The target was a bacterial permuted papain-like amidase of the YaeF/YiiX (C92) family. Its site comprised a largely hydrophobic N-terminal helix and an adjoining surface of loops, strands and a short helical segment, where nonpolar and charged side chains were mixed.

Target sequence: MKKITAALITFLNVLLFLKPRKAAAPTPRPELKPGDLLFSPIGEKDSFYIGHVGIVTEDDSVIHSIPKGLKKDDADHFFRKFARLSLYRARDEEAGARAAAFAKRIYESNPRAPYRFFTDLKNTGGKQYCTKLVWQAYYYGAGIKLKNFPLFARALHPELIKDSRHLYKVRT

The starting binder, a three-helix miniprotein of 68 residues: SMEEKRRQAMRDLGDLIAAQVAYYENPTLDTAMAAVMAFERFQGSLIKLGASDENLDKAEDAFEVVMN

All structures and effects described here came from computational prediction, and binding was never measured. Each design was made from the running best, initially the starting binder, and compared with it.

## Design 1: A59M

Ala59, in the binder's third helix, rested against Phe11 of the target's N-terminal helix. Changing it to methionine gave a poorer predicted binder. The complex could not be modelled with confidence, so the new contacts were unknown, but a longer side chain may have lacked room where the helices met.

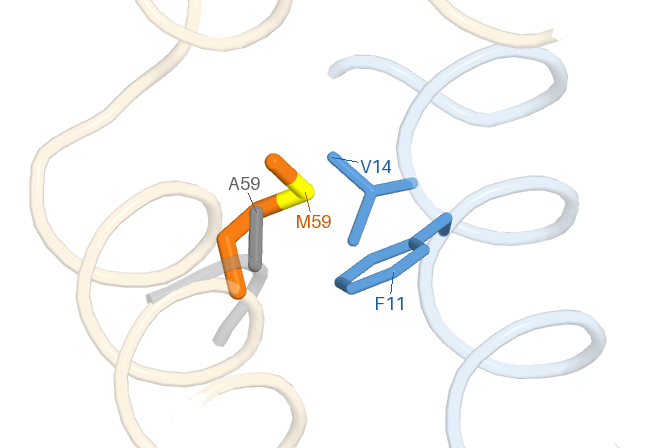
The A59M change beside target Phe11 and Val14, with the old side chain in gray, the new one in orange and target residues in blue. Each close-up shows one of several predicted models, with close polar atoms joined by dashes; the text counts only contacts that most of the models share.

## Design 2: F42A

This change removed an aromatic ring from the binder's second helix, where Phe42 had also contacted target Phe11. The design was predicted to bind worse, and no reliable arrangement of the two chains emerged. Alanine probably left a hollow, either at the interface or among the binder's own helices.

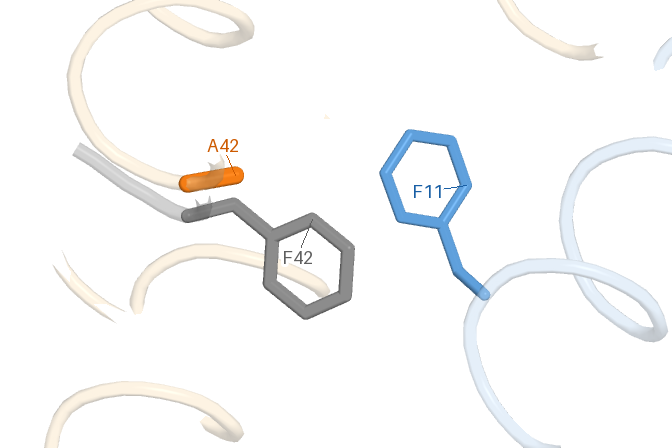
The F42A change, shown with target Phe11.

## Design 3: L49F+N68G

Binder Leu49 lay against target Leu18, while the terminal Asn68 hydrogen-bonded to the backbone of target Lys162 and Ser164. With both replaced, the protein was a poorer predicted binder. Its placement was uncertain. Phenylalanine may have fitted badly, and glycine has no side chain for hydrogen bonding, but the two effects could not be separated.

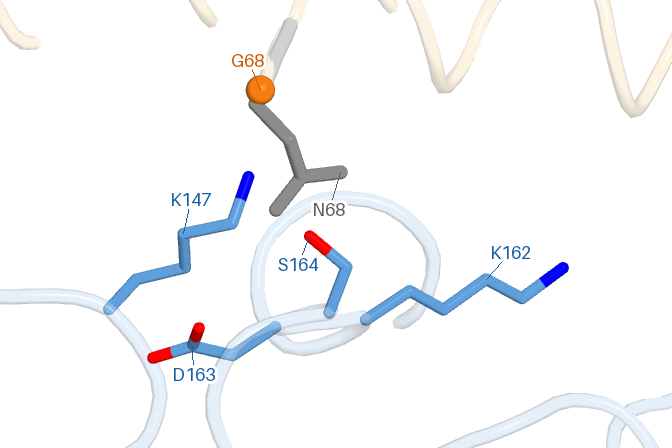
The N68G change near target Lys147, Lys162, Asp163 and Ser164.

## Design 4: D57P

Proline replaced Asp57, a third-helix residue that formed a salt bridge with target Lys169. The result was predicted to bind worse and yielded no dependable model of the complex. Proline lacks both the charge and the backbone amide hydrogen of aspartate, so it may have disturbed the helix as well as removing the ion pair.

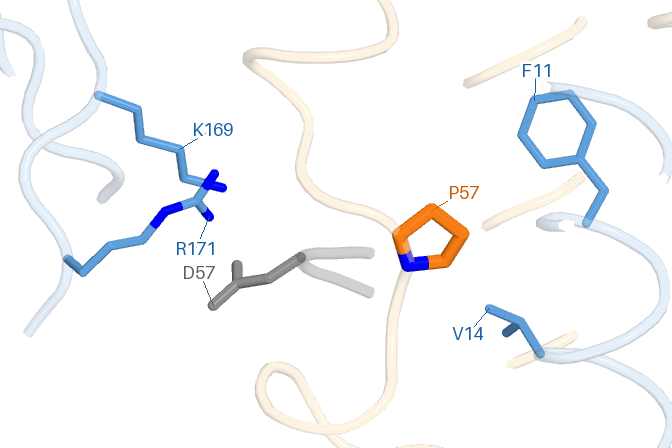
The D57P variant laid onto the earlier design's pose, with target Phe11, Val14, Lys169 and Arg171.

## Design 5: F39R+F63Y

Two binder phenylalanines were changed together: Phe39, which only grazed target Phe11, and Phe63, which leaned on target Glu159. This pairing made a poorer predicted binder, whose contacts could not be assigned reliably. Both changes added polarity, which is costly in a sheltered position, although either could have been responsible.

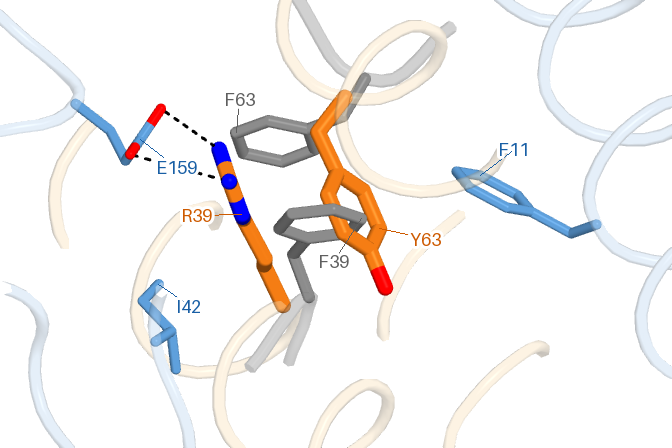
The F39R+F63Y changes with target Phe11, Ile42 and Glu159.

## Design 6: Y24N+V36F

In the binder's first helix, Tyr24 covered target Met1 and Ile4 and hydrogen-bonded to the Met1 backbone. In the second, Val36 sat against target His157, Glu159 and Leu160. The double change was predicted to bind far worse, leaving the binding mode unresolved. Plausibly, asparagine gave up packing at one location, phenylalanine overcrowded the other, or both.

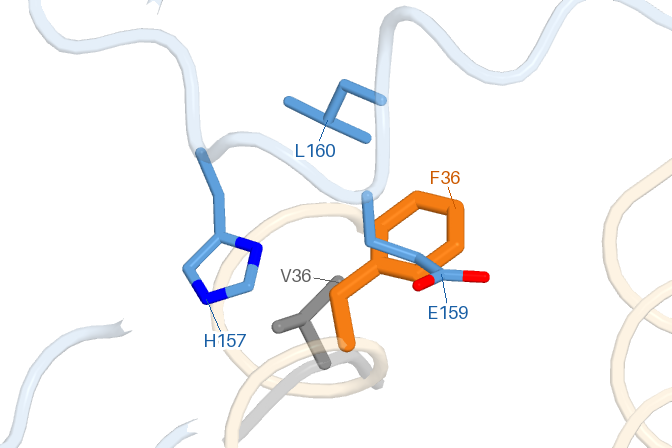
The V36F change beside target His157, Glu159 and Leu160.

## Design 7: E64D

Glu64, in the binder's third helix, touched target Lys162 and lay close to the similarly charged target Glu159. Shortening it by one methylene produced a better predicted binder, which became the running best.

Asp64 remained near Glu159 but now formed a salt bridge with Lys162, suggesting that the shorter side chain placed its carboxylate more favorably. Elsewhere, binder Ala32, Asp53 and Glu60 gained packing against target Leu160, Arg84 and Glu159, respectively, while binder Asp57 and Glu60 lost salt bridges to target Lys169. The benefit may therefore have involved a wider adjustment.

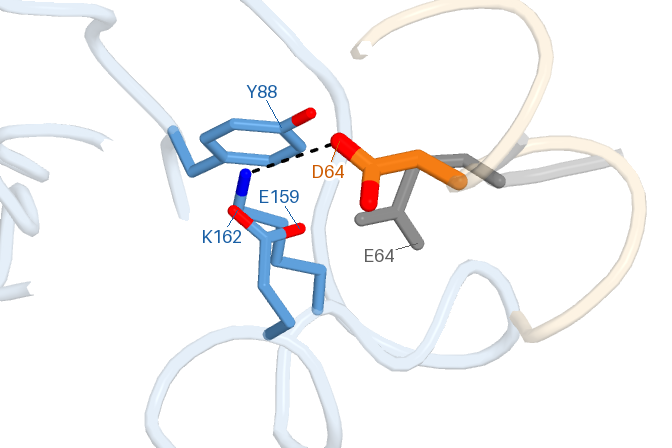
The E64D change among target Tyr88, Glu159 and Lys162.

## Design 8: F39S+A62E

With E64D carried forward, binder Phe39 brushed target Phe11 and Ile42, and binder Ala62 nestled among target Ala7, Thr10 and Phe11. Replacing both gave a far poorer predicted binder with no trustworthy docked structure. A large, charged glutamate seemed ill suited to the snug space around Ala62, but loss of the Phe39 ring could also have contributed.

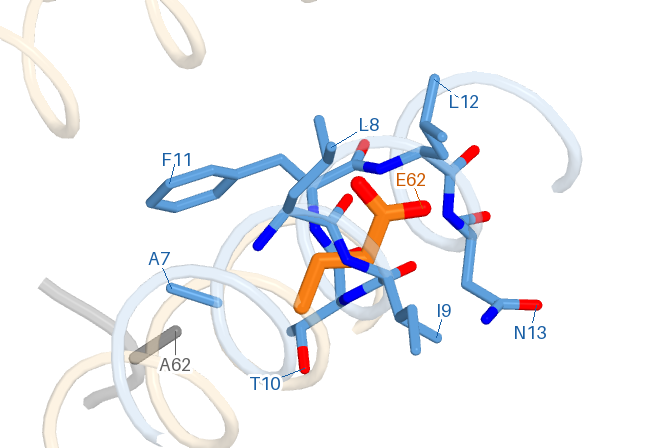
The A62E change laid onto the earlier design's pose, with target residues Ala7 through Asn13.

## Design 9: D53L

At the start of the binder's third helix, Asp53 lay against target Arg84 and near the negative charge of target Glu44. The leucine variant was predicted to bind worse. Leu53 still touched Arg84, but binder Asp64 and Asn68 lost packing with target Lys162. An acid beside the arginine was apparently worth more than relief from any repulsion by Glu44.

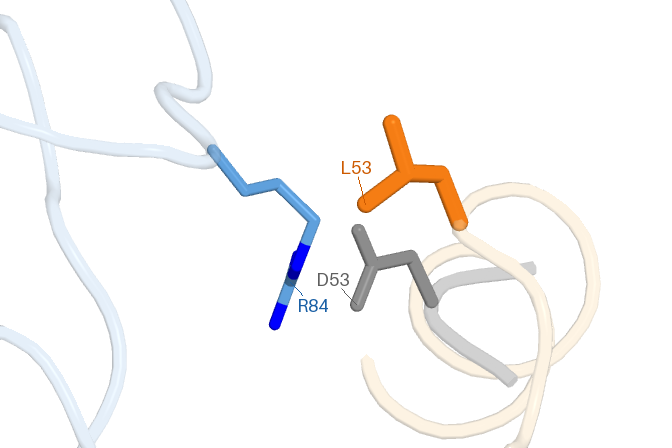
The D53L change next to target Arg84.

## Design 10: Q20S+K58E

Gln20, in the binder's first helix, contacted target Ile4, whereas Lys58, in the third, made only glancing contact with target Thr10 and Val14. Together the changes gave a far better predicted binder, and both joined E64D in the running best.

Neither new side chain engaged the target closely: Ser20 skimmed Ile4, Leu8 and Phe11, and Glu58 stayed at the edge of Thr10 and Val14. However, binder Ala9, Met10 and Leu13 all gained contact with target Leu15, while Leu13 left target Leu8 and binder Ile17 left target Ile4 and Phe11. The smaller serine may have let the first helix settle differently. The charge reversal may also have suited target Lys19, which had been near Lys58 in the starting complex. Neither change was tested alone.

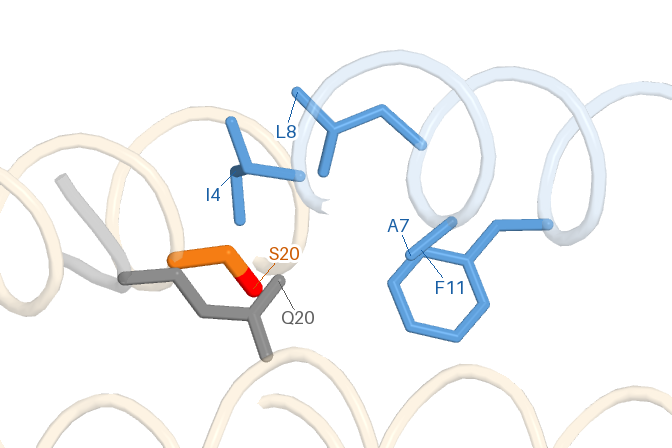
The Q20S change with target Ile4, Ala7, Leu8 and Phe11.

## Design 11: L16F+I47V

Binder Leu16 pressed against target Phe11, and binder Ile47 scarcely reached target Pro41 and Glu44. Once both were changed, the design was predicted to bind far worse. Phe16 still met Phe11, Val47 had no consistent target contact, and binder Ala9 and Leu13 lost their hold on target Leu15. Binder Glu40 also lost a hydrogen bond to the backbone of target Gly51. The larger ring may have displaced the first helix, though a role for I47V could not be excluded.

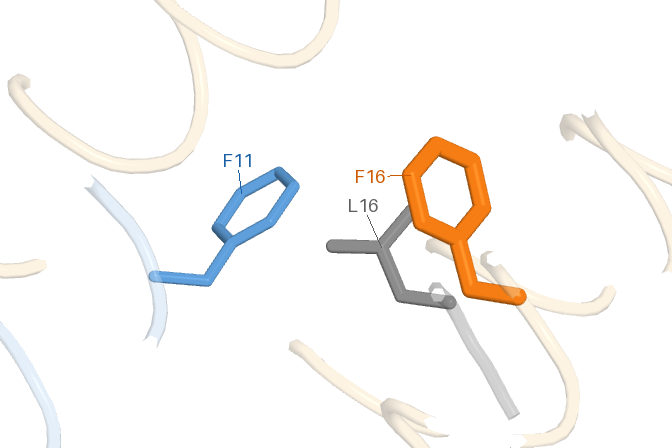
The L16F change beside target Phe11.

## Design 12: Q43K

Gln43, in the binder's second helix, made only slight contact with target Pro41. Lysine here made a far poorer predicted binder. Its positive charge lay near target Arg84, the bond from binder Glu40 to target Gly51 disappeared, and binder Gly50 and Ser52 lost backbone hydrogen bonds to target Arg21 and Lys19. Repulsion probably unsettled this region, and a new salt bridge from binder Glu58 to Lys19 did not compensate.

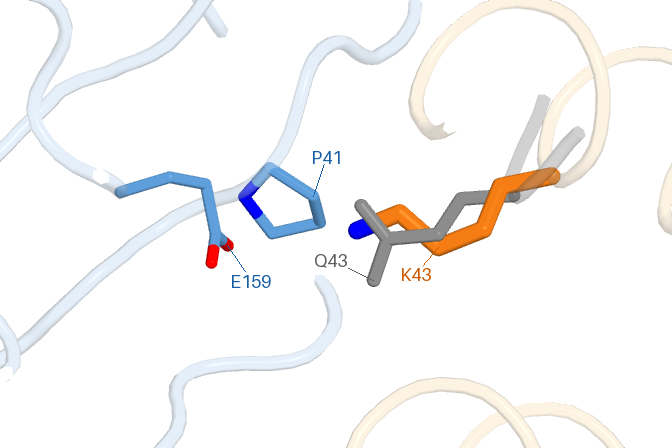
The Q43K change, shown with target Pro41 and Glu159.

## Design 13: E40Y+S52D

Besides bonding to the Gly51 backbone, binder Glu40 hydrogen-bonded to target His157 and touched target Ile42. Ser52, in a binder loop, hydrogen-bonded to the backbone of target Lys19. The combined change was predicted to bind worse.

Tyr40 spread over target Pro41, Ile42, Ile50 and Gly51 without the glutamate's hydrogen bonds. Asp52 kept the backbone pairing with Lys19 but lost serine's additional bond. Added packing seemingly failed to replace these polar interactions, although the share of each change was unclear.

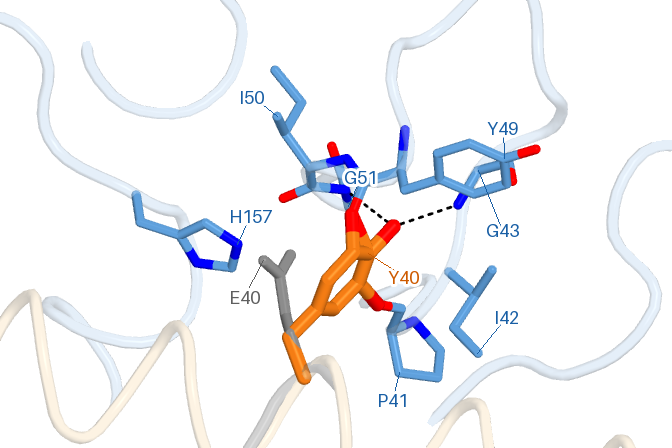
The E40Y change amid target residues including Pro41, Ile42, Ile50, Gly51 and His157.

## Design 14: I17V

Ile17, in the binder's first helix, rested on target Leu8. Trimming it to valine left predicted binding about the same, and the change was not retained. Val17 still reached Leu8, so the extra methyl group of isoleucine appeared dispensable.

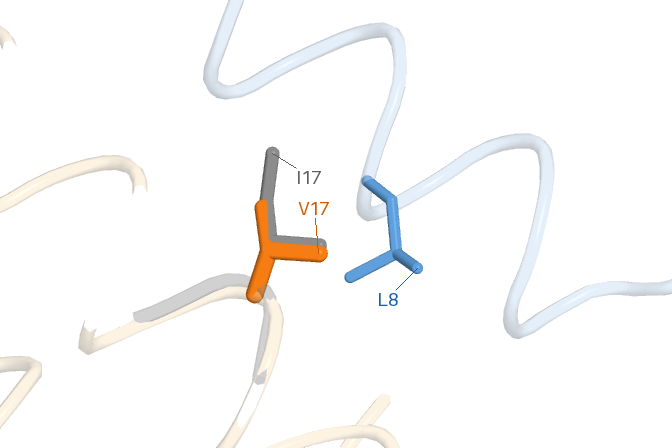
The I17V change next to target Leu8.

## Design 15: L13R

One turn earlier, binder Leu13 contacted target Phe11, Leu12 and Leu15. With arginine in its place, the design was predicted to bind about equally well, and the running best stood. Arg13 kept those partners, presumably through its aliphatic stem, and hydrogen-bonded to the Leu12 backbone. Binder Ile17 gained packing on the target helix while binder Phe42 lost it, so gains and losses may have balanced.

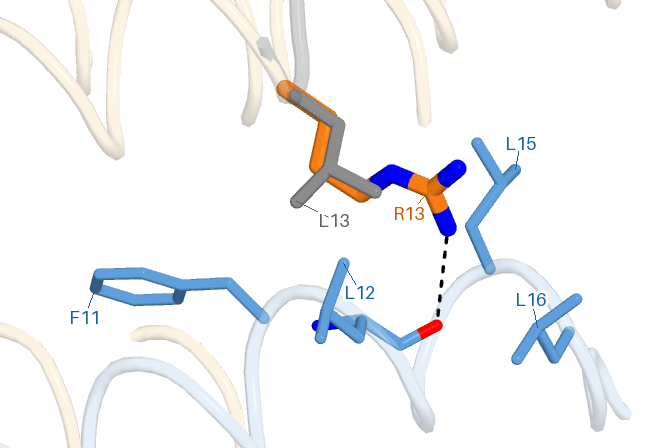
The L13R change with target Phe11, Leu12, Leu15 and Leu16.

## Design 16: L29W+M33I

Early in the binder's second helix, Leu29 touched target Phe149, and Met33 reached target His157 and Leu160. A poorer predicted binder resulted from changing the pair. Trp29 covered target Phe149, Pro150, Ala153 and Leu160, but Ile33 made no lasting contact, and binder Glu40 lost its bond to target Gly51. Losing methionine's reach may have outweighed the added surface, or the tryptophan itself may have shifted the helix.

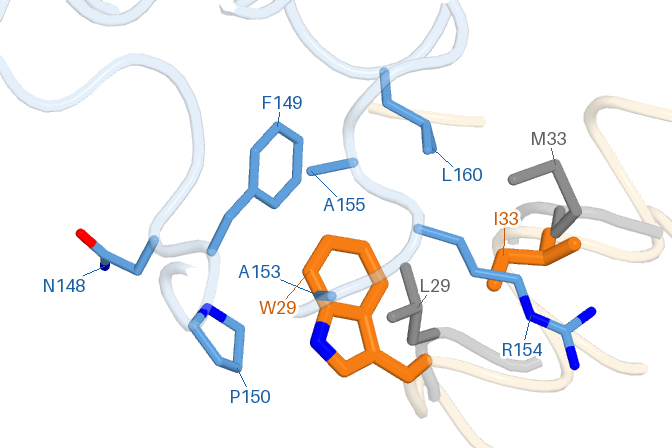
The L29W+M33I changes near target residues including Phe149, Pro150, Ala153 and Leu160.

## Design 17: V36I

This change added one carbon to binder Val36, which lay against target His157, Glu159 and Leu160. The design was predicted to bind far worse. Ile36 kept the same neighbors, but binder Leu29 parted from target Phe149 and binder Glu40 lost its bond to target Gly51. The local contacts did not explain so large an effect, though a tight fit would agree with the earlier design containing V36F.

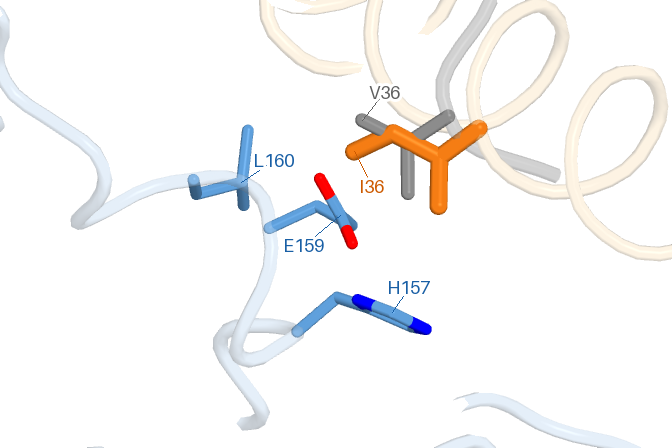
The V36I change beside target His157, Glu159 and Leu160.

## The best design and the target's preferences

The best design overall was design 10, carrying Q20S+K58E+E64D. It was a far better predicted binder than the starting protein, and its interface was modelled with confidence.

Final sequence: SMEEKRRQAMRDLGDLIAASVAYYENPTLDTAMAAVMAFERFQGSLIKLGASDENLDEAEDAFDVVMN

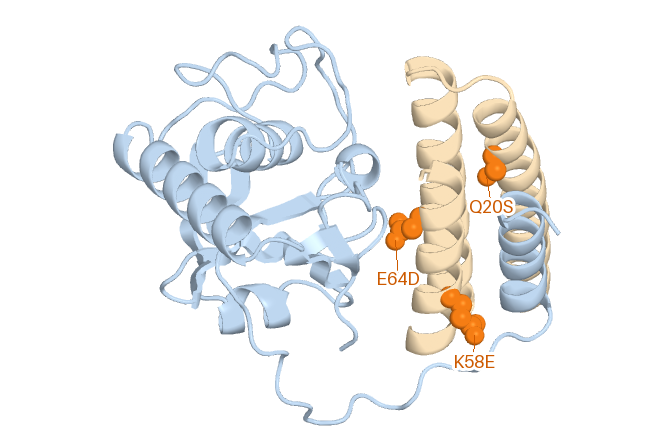
The whole final complex, with the target in pale blue, the binder in pale orange and side chains that differ from the start as orange spheres.

The predictions favored a closely fitted hydrophobic surface around the target's N-terminal helix, especially Phe11 and Leu15. Binder Leu13, Leu16, Phe39, Phe42, Leu46, Phe63 and Val66 supplied much of it, and alanine was preferred at position 59 and probably 62. There was some latitude in the first helix, where Val17 and Arg13 were each tolerated. Ser20 and Glu58 were favored as a pair. Against target His157 and Leu160, the preferred arrangement was a compact Val36 beside a flexible Met33, with Glu40 bonding to His157 and the Gly51 backbone. That backbone bond was missing from several poorer predicted binders.

Toward target Arg21, Arg84, Lys162 and Lys169, the predictions favored an acidic third helix, with salt bridges from binder Asp53, Asp57, Glu60 and Asp61. Aspartate was preferred at position 64, where in the final complex it hydrogen-bonded to target Tyr88, while the binder's Gly50 and Ser52 paired with the target backbone. The models argued against extra bulk at binder positions 36 and 59, loss of the ring at 42, positive charge at 43, leucine in place of the acid at 53, and proline at 57.